The nanobody covers a patch of its target, an N-acetyltransferase domain-containing protein from Deinococcus, where a helix lies beside a pair of strands and their connecting loop. Small and hydrophobic side chains line the middle, with acidic and polar groups around the edge. Every structure and binding effect here is a model prediction, not an experimental finding.

Target sequence: MYVGFLASTQGGEVVAGAGLLVLEWGPSRGDPQPYRARVVNIWTHPDWRRQGLAREGVLACLDAARQRGVTRLSLGTTAAAQGLYASLGFRGSATEMTLVL

Starting nanobody: QVQLVESGGGSVQAGGSLRLSCAASGSISRFNTMGWYRQAPGKQRELVAAISSDGSTDYADFVKGRFTISRDNAKNTVYLQMNSLKPEDTAVYYCKAAYGGLGEREPSFGYWGQGTQVTVSS

Folding the sequences together gives this model.
Amino acid sequence: MYVGFLASTQGGEVVAGAGLLVLEWGPSRGDPQPYRARVVNIWTHPDWRRQGLAREGVLACLDAARQRGVTRLSLGTTAAAQGLYASLGFRGSATEMTLVL
Amino acid sequence: QVQLVESGGGSVQAGGSLRLSCAASGSISRFNTMGWYRQAPGKQRELVAAISSDGSTDYADFVKGRFTISRDNAKNTVYLQMNSLKPEDTAVYYCKAAYGGLGEREPSFGYWGQGTQVTVSS
Repeated sequence: MYVGFLASTQGGEVVAGAGLLVLEWGPSRGDPQPYRARVVNIWTHPDWRRQGLAREGVLACLDAARQRGVTRLSLGTTAAAQGLYASLGFRGSATEMTLVL
Repeated sequence: QVQLVESGGGSVQAGGSLRLSCAASGSISRFNTMGWYRQAPGKQRELVAAISSDGSTDYADFVKGRFTISRDNAKNTVYLQMNSLKPEDTAVYYCKAAYGGLGEREPSFGYWGQGTQVTVSS
């Protein structure tokens, strides 16, 4: 399930976005609720950066996850965005692996 | 999904008062800021008043002490008390809830109400 959020100027120009992907993961050891979520599609138009929009978009995603009873979230980050996500409580992991087929 | 429903609009003569209400379908404590905007015909939507989760308030310069924003977390409602109304205050008034601050022209993530008409006659 995908939930999208947009930020627009008063004139209707879309200048930032955020998305939440909610996954039916199943219960796991130490976490009996069956959902996990991934924050995706965090972007801000270049002319509107450094005004807190990316932070607000992530906060909207966290709120949507909480309303669904989701207790575990993940995201992918660039080096430049790591400080933002760390300030919101995200921690890096050395144990995630990926494969391209 | 949050719905915001404005009420309390209507017609009043200059010098009169109105109290607008904005009822949310869920807890308003989840938003950092709630507030009111207005839009007169042919004009851009403009910030009127904002109230943050910590209770701090901000007012547009044109308010000049005539309006008071307040919140009631138990009722999930934000109010705008409008006193000493002028014909220039005629507009559709919109409630907004946001995960960040509210500004005059700043974009934000959040939700808008449908609006309520306020008409002030001479």

Numbering runs sequentially along each chain, not by an antibody scheme. All mutations are in the binder, and each candidate is compared with the parent sequence, the best design so far.

The first candidate has lysine in place of Arg30, leucine in place of Gly100, glycine in place of Ser108 and tryptophan in place of Phe109. Arg30, in CDR1, forms a salt bridge with target Asp63. In CDR3, Gly100 and Ser108 only graze the target, while Phe109 sits between its strands and helix, against Phe5, Ala7, Leu53 and Gly57, among others. This variant is predicted to bind much worse, and no reliable pose emerges. Tryptophan may overfill the site, though any of the mutations could be responsible.

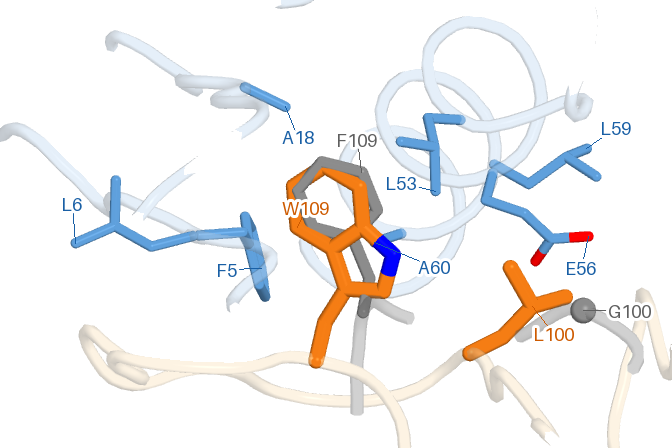
Tryptophan in place of Phe109 and leucine in place of Gly100 near target Phe5, Leu53 and Glu56, with old side chains gray, new ones orange and target residues blue. Dashes in these pictures mark polar contacts in a single prediction; the text counts only contacts that most of the models share.

Next come glutamate in place of Ser56, lysine in place of Tyr99, tyrosine in place of Gly100 and serine in place of Gly101. Binder Ser56, in CDR2, makes no lasting contact, and the glycines brush target Glu56. Tyr99, in CDR3, lies on target Leu59 and Ala60 and hydrogen-bonds to Asp63. Against the parent sequence, modelled binding is far weaker, with no settled pose. Lysine could pair with the aspartate, but probably cannot cover the helix as a ring does.

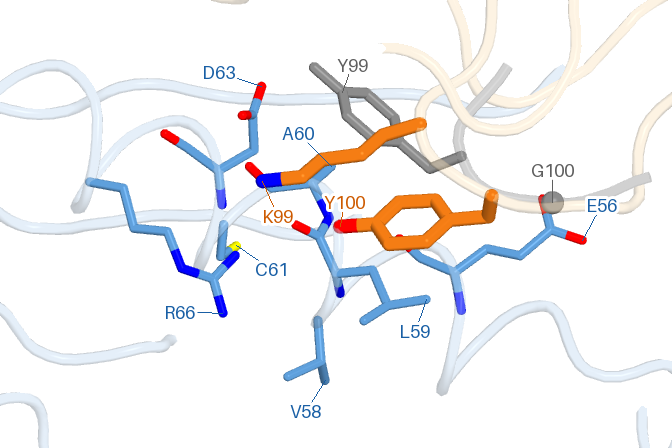
Lysine in place of Tyr99 and tyrosine in place of Gly100, overlaid on the parent pose near target Glu56, Leu59 and Asp63.

Another candidate carries lysine in place of Arg30, serine in place of Glu104, phenylalanine in place of Arg105 and serine in place of Pro107. Besides the salt-bridging Arg30, the main contact is Pro107, resting on target Ala7, Ser8, Val15, Trp48 and Leu53; the other two are peripheral. One would expect much weaker binding, and the model cannot place the binder. Losing proline plausibly costs both nonpolar packing and loop rigidity.

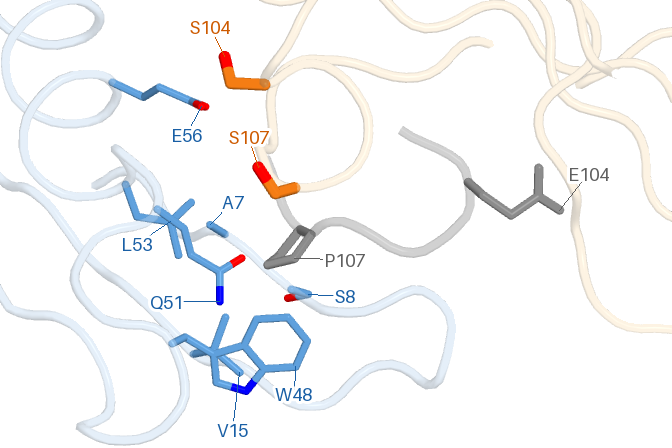
Serine in place of both Pro107 and Glu104, overlaid on the parent pose near target Ala7, Val15 and Trp48.

The fourth has arginine in place of both Tyr99 and Phe109, phenylalanine in place of Pro107 and asparagine in place of Ser108. This alters CDR3's main contacts with the target helix, strands and Trp48. The variant is predicted to bind worse, and its pose is uncertain. Burying arginine in the largely nonpolar site of Phe109 is one likely cost.

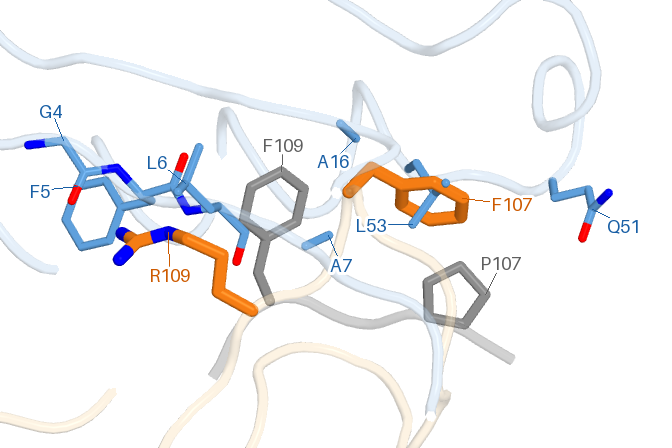
Arginine in place of Phe109 and phenylalanine in place of Pro107, overlaid on the parent pose near target Phe5, Ala7 and Leu53.

The fifth has phenylalanine in place of Tyr99, proline in place of both Gly101 and Glu104, and isoleucine in place of Phe109. Tyr99 and Phe109 are central contacts, whereas Gly101 and Glu104 skim target Glu56 and Gln10. Computed binding is far tighter, and this becomes the parent sequence.

Phe99 gives up the hydrogen bond to target Asp63 but adds packing on Glu56. Ile109 covers less than the ring did, touching target Phe5, Ala7, Glu56 and Gly57, and its backbone hydrogen-bonds to Glu56. Binder Tyr111 now reaches target Phe5, and Gln44 takes over from Arg45 against target Gln10. Arg30 leaves target Gln67, and Pro107 leaves Leu53. The new prolines hardly touch the target and may instead stiffen CDR3, but no single mutation can be credited.

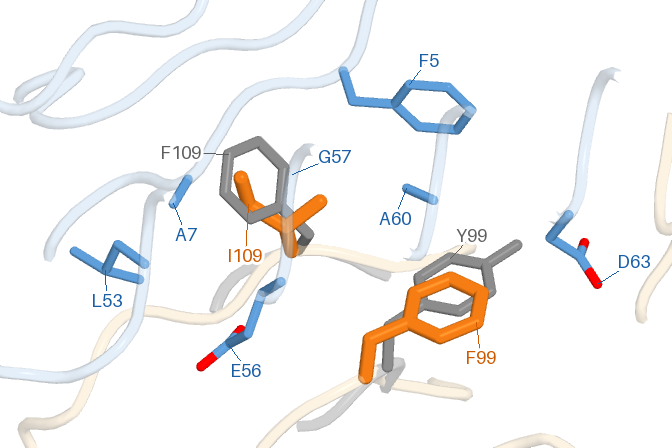
Isoleucine in place of Phe109 and phenylalanine in place of Tyr99 near target Phe5, Glu56, Ala60 and Asp63.

On this parent, a candidate puts lysine in place of Phe99, which lies along the target helix, and phenylalanine in place of Ile109, beside target Phe5. One would expect it to bind much more weakly, and no dependable pose results. The starting design accommodates Phe109, so suspicion falls more on the lysine.

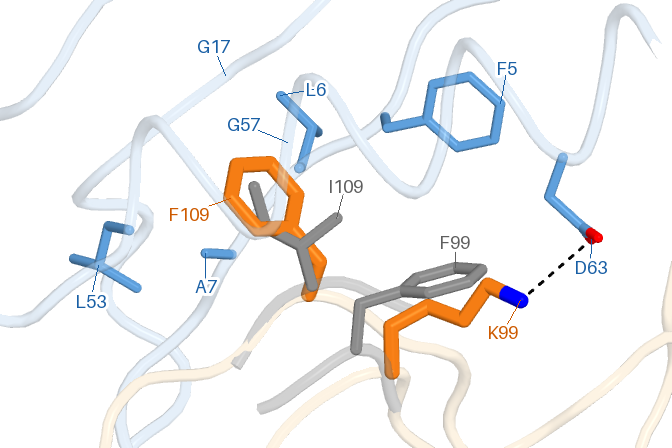
Phenylalanine in place of Ile109 and lysine in place of Phe99 near target Phe5, Gly57 and Asp63.

The next has leucine in place of Ile109 and alanine in place of Tyr111. Both old residues touch target Phe5, and Tyr111 also hydrogen-bonds to Asp63. The prediction is much worse binding, without a clear pose. Alanine cannot supply the ring or hydroxyl, and leucine's different branching may also matter.

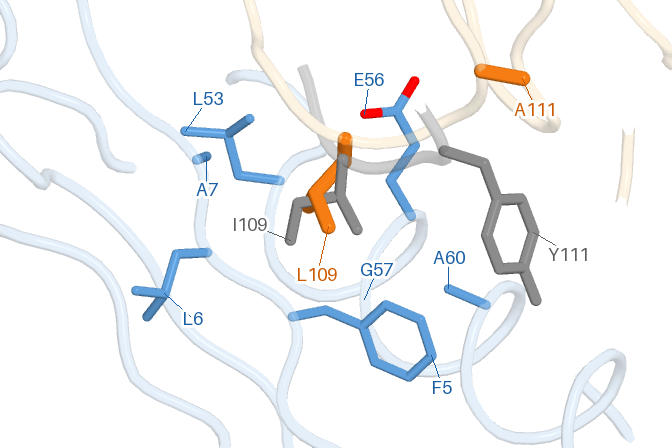
Leucine in place of Ile109 and alanine in place of Tyr111 near target Phe5, Ala7 and Ala60.

The eighth combines threonine in place of Ser52, tyrosine in place of Phe99, serine in place of Gly103 and phenylalanine in place of Ile109. Ser52 and Gly103 make no steady contact, while the other two engage the target helix and strands. Relative to the parent, predicted binding is weaker. Tyr99 regains its hydrogen bond to target Asp63, and Phe109 its broad packing while keeping the backbone bond to Glu56. However, Tyr111 leaves target Phe5 and Gln44 leaves Gln10, so the larger ring may come at other residues' expense.

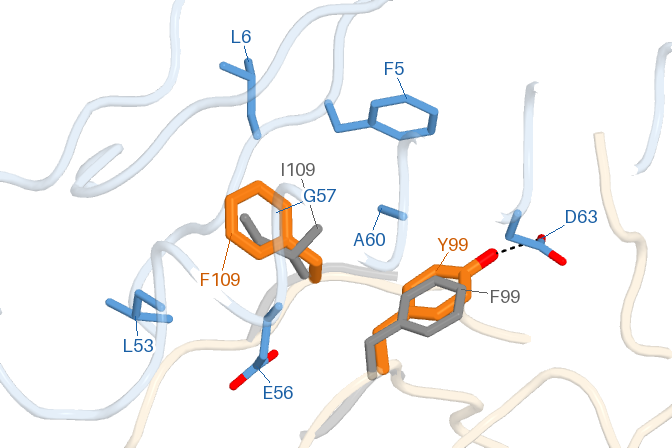
Phenylalanine in place of Ile109 and tyrosine in place of Phe99 near target Phe5, Leu53 and Asp63.

Then come leucine in place of Pro101, which grazes target Glu56, and valine in place of Ile109, which packs between helix and strand. One would expect far weaker binding, and the pose is unresolved. Valine may underfill the site, or the loop may miss its proline.

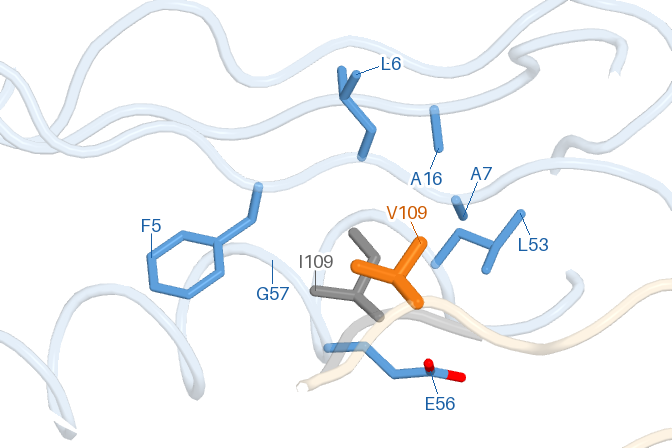
Valine in place of Ile109, overlaid on the parent pose near target Phe5, Ala7 and Gly57.

The tenth has valine in place of both Phe99 and Ile109, tryptophan in place of Arg105 and threonine in place of Ser108. The first two pack against the target helix; Arg105 and Ser108 make only glancing contact. This variant is modelled to bind much worse, with no trustworthy pose. Shrinking both hydrophobic contacts probably leaves gaps.

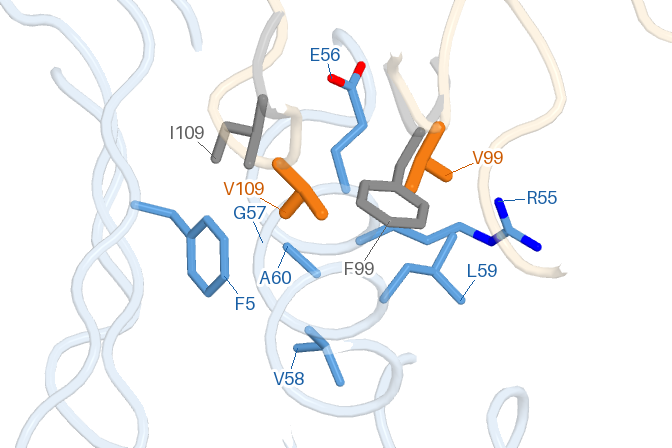
Valine in place of both Ile109 and Phe99, overlaid on the parent pose near target Phe5, Glu56 and Ala60.

Another takes methionine in place of Arg105, which brushes target Gln10 and Trp48, and glutamine in place of Pro107, seated on Val15 and Trp48. Against the parent, computed binding is far weaker and the binder finds no firm position. Like serine earlier, a flexible polar residue seems a poor substitute for this proline.

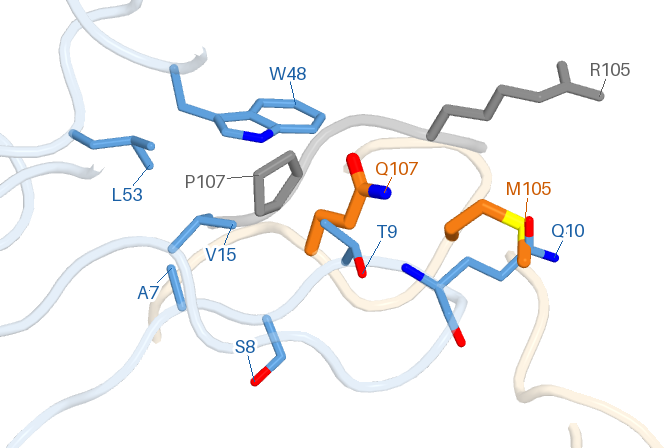
Glutamine in place of Pro107 and methionine in place of Arg105, overlaid on the parent pose near target Gln10, Val15 and Trp48.

The twelfth has histidine in place of Phe99, on target Leu59 and Ala60, and asparagine in place of Gly100, at the edge of Glu56. One would expect it to bind much less tightly, and no convincing pose appears. Histidine may be too polar for this surface, or the loop may need glycine's freedom.

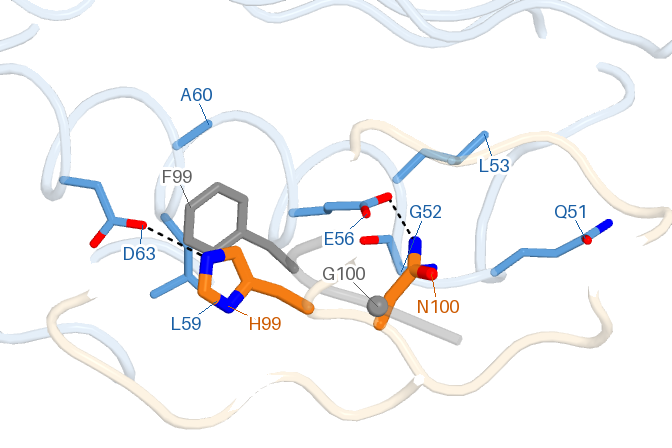
Histidine in place of Phe99 and asparagine in place of Gly100 near target Glu56, Leu59 and Ala60.

Next are glutamine in place of Arg30, isoleucine in place of Pro104, and leucine in place of both Ile109 and Tyr111. Arg30 and Tyr111 bond to target Asp63, Ile109 and Tyr111 touch Phe5, and Pro104 skims Gln10. The variant is predicted to bind far worse and has no reliable pose. Removing both polar partners of the aspartate is a plausible cause.

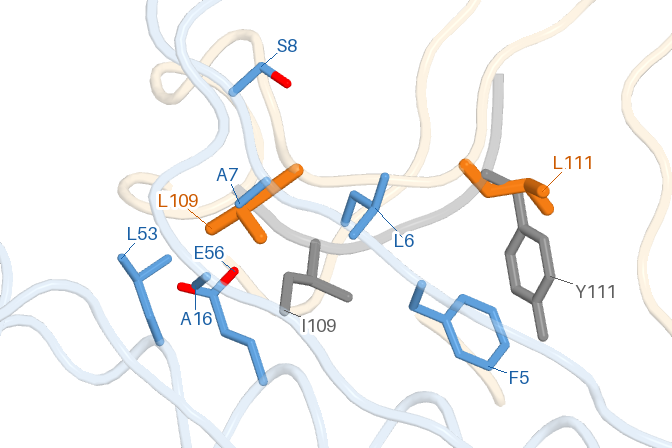
Leucine in place of both Ile109 and Tyr111, overlaid on the parent pose near target Phe5, Ala7 and Glu56.

The fourteenth changes just those partners of target Asp63, with lysine in place of Arg30 and leucine in place of Tyr111. Compared with the parent, modelled binding is weaker. The binder docks differently: Lys30 meets target Thr9 and Trp48 and makes a backbone hydrogen bond with Gln10, while Leu111 lies on Gln51 and Leu53. The original pair apparently helps fix the orientation, and positive charge alone is not enough.

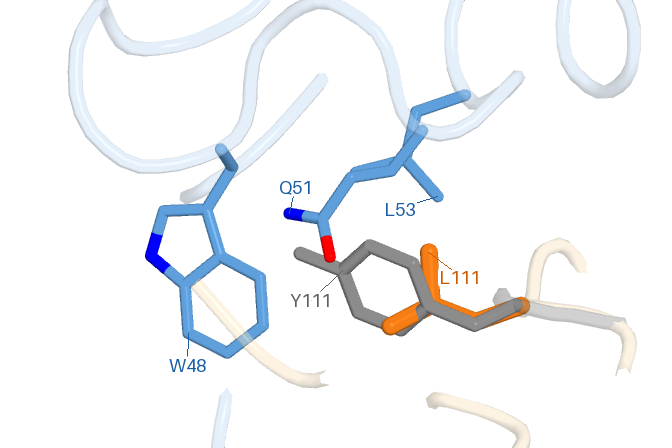
Leucine in place of Tyr111, with the old binder overlaid on the new pose near target Trp48, Gln51 and Leu53.

A further candidate has tyrosine in place of Phe99, serine in place of Gly103, glutamate in place of Pro104 and phenylalanine in place of Ile109. Phe99 and Ile109 pack on the target helix, Pro104 grazes target Gln10, and Gly103 stays clear. One would expect weaker binding. Tyr99 bonds to target Asp63 and Phe109 spreads across the strands, but Tyr111 again loses target Phe5. The repetition suggests that Ile109 and Phe99 seat Tyr111 better.

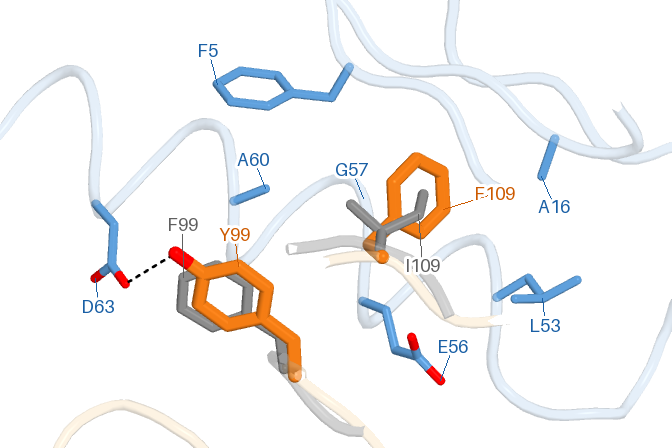
Phenylalanine in place of Ile109 and tyrosine in place of Phe99 near target Phe5, Ala16 and Asp63.

The sixteenth pairs valine in place of Phe99, on the target helix, with phenylalanine in place of Ile109, beside target Phe5. It is predicted to bind much worse, with no defined pose. Phe109 keeps a pose alongside Tyr99, so the missing ring at position 99 is the likelier problem.

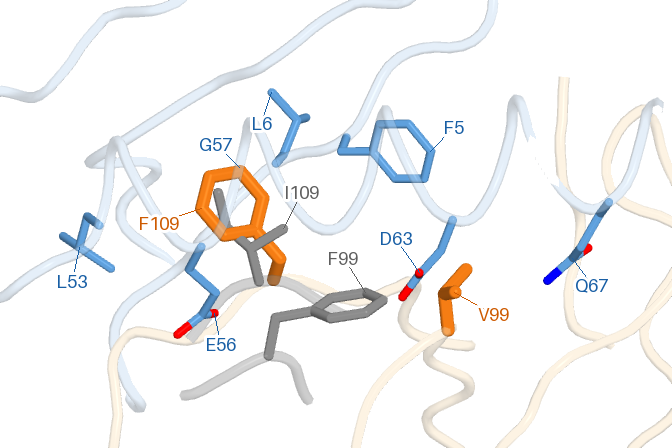
Phenylalanine in place of Ile109 and valine in place of Phe99 near target Phe5, Glu56 and Asp63.

Another has serine in place of Thr33, in CDR1, and threonine in place of Ser52, in CDR2. Neither old residue holds a contact with the target. Against the parent, predicted binding is tighter, and both mutations are carried forward. The new residues also stay off the target, so contacts do not explain the gain.

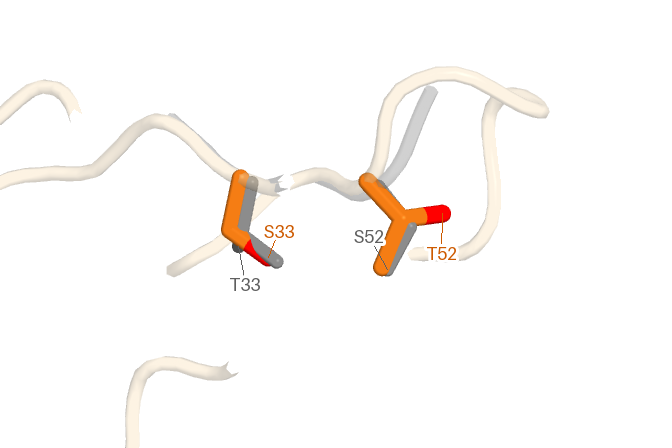
Serine in place of Thr33 and threonine in place of Ser52, with no target residue close enough to be drawn.

The eighteenth puts glutamine in place of Arg30, the salt-bridge partner of target Asp63, and glutamate in place of Pro101, which brushes Glu56. One would expect it to bind far more weakly. Gln30 keeps only a hydrogen bond to target Asp63, and Tyr111 stops packing on that residue. The lost charge pair probably hurts, as may Glu101 sitting near the like-charged target Glu56.

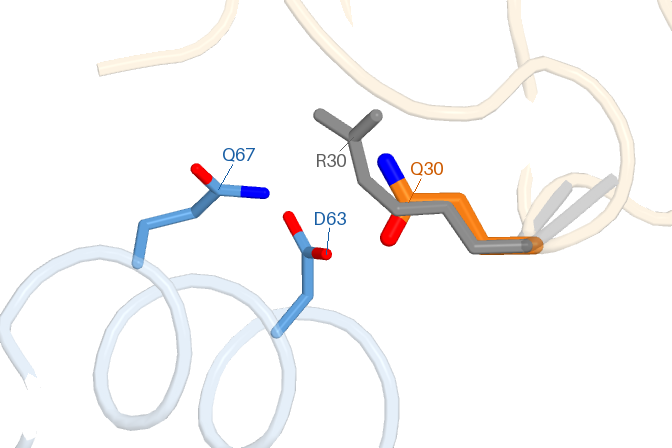
Glutamine in place of Arg30 near target Asp63 and Gln67.

The best design overall is the seventeenth candidate, with Ser33, Thr52, Phe99, Pro101, Pro104 and Ile109. It is predicted to bind far better than the start, with a confidently modelled interface.

Final nanobody: QVQLVESGGGSVQAGGSLRLSCAASGSISRFNSMGWYRQAPGKQRELVAAITSDGSTDYADFVKGRFTISRDNAKNTVYLQMNSLKPEDTAVYYCKAAFGPLGPREPSIGYWGQGTQVTVSS

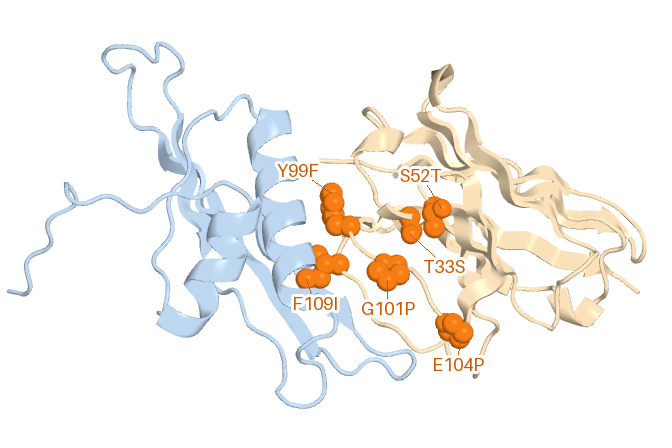
The final complex, with the target pale blue, the binder pale orange and side chains that differ from the start as orange spheres.

The predictions favor a hydrophobic CDR3 with polar support at its edge. That means phenylalanine at 99 over target Leu59 and Ala60, proline at 107 against Val15 and Trp48, and isoleucine at 109 between strands and helix, its backbone bonded to Glu56. Target Asp63 is best served by arginine at 30 and tyrosine at 111, which also packs on target Phe5. Framework Gln3 and Gln44 add contacts with target Gln67 and Gln10. Gly100, the prolines at 101 and 104, Ser33 and Thr52 are worth keeping despite little or no contact.

The predictions disfavor small, charged or strongly polar residues at 99, replacing Pro107, changing the size or shape of Ile109, and removing the partners of target Asp63. Because every candidate carries several mutations, each of these preferences remains an inference.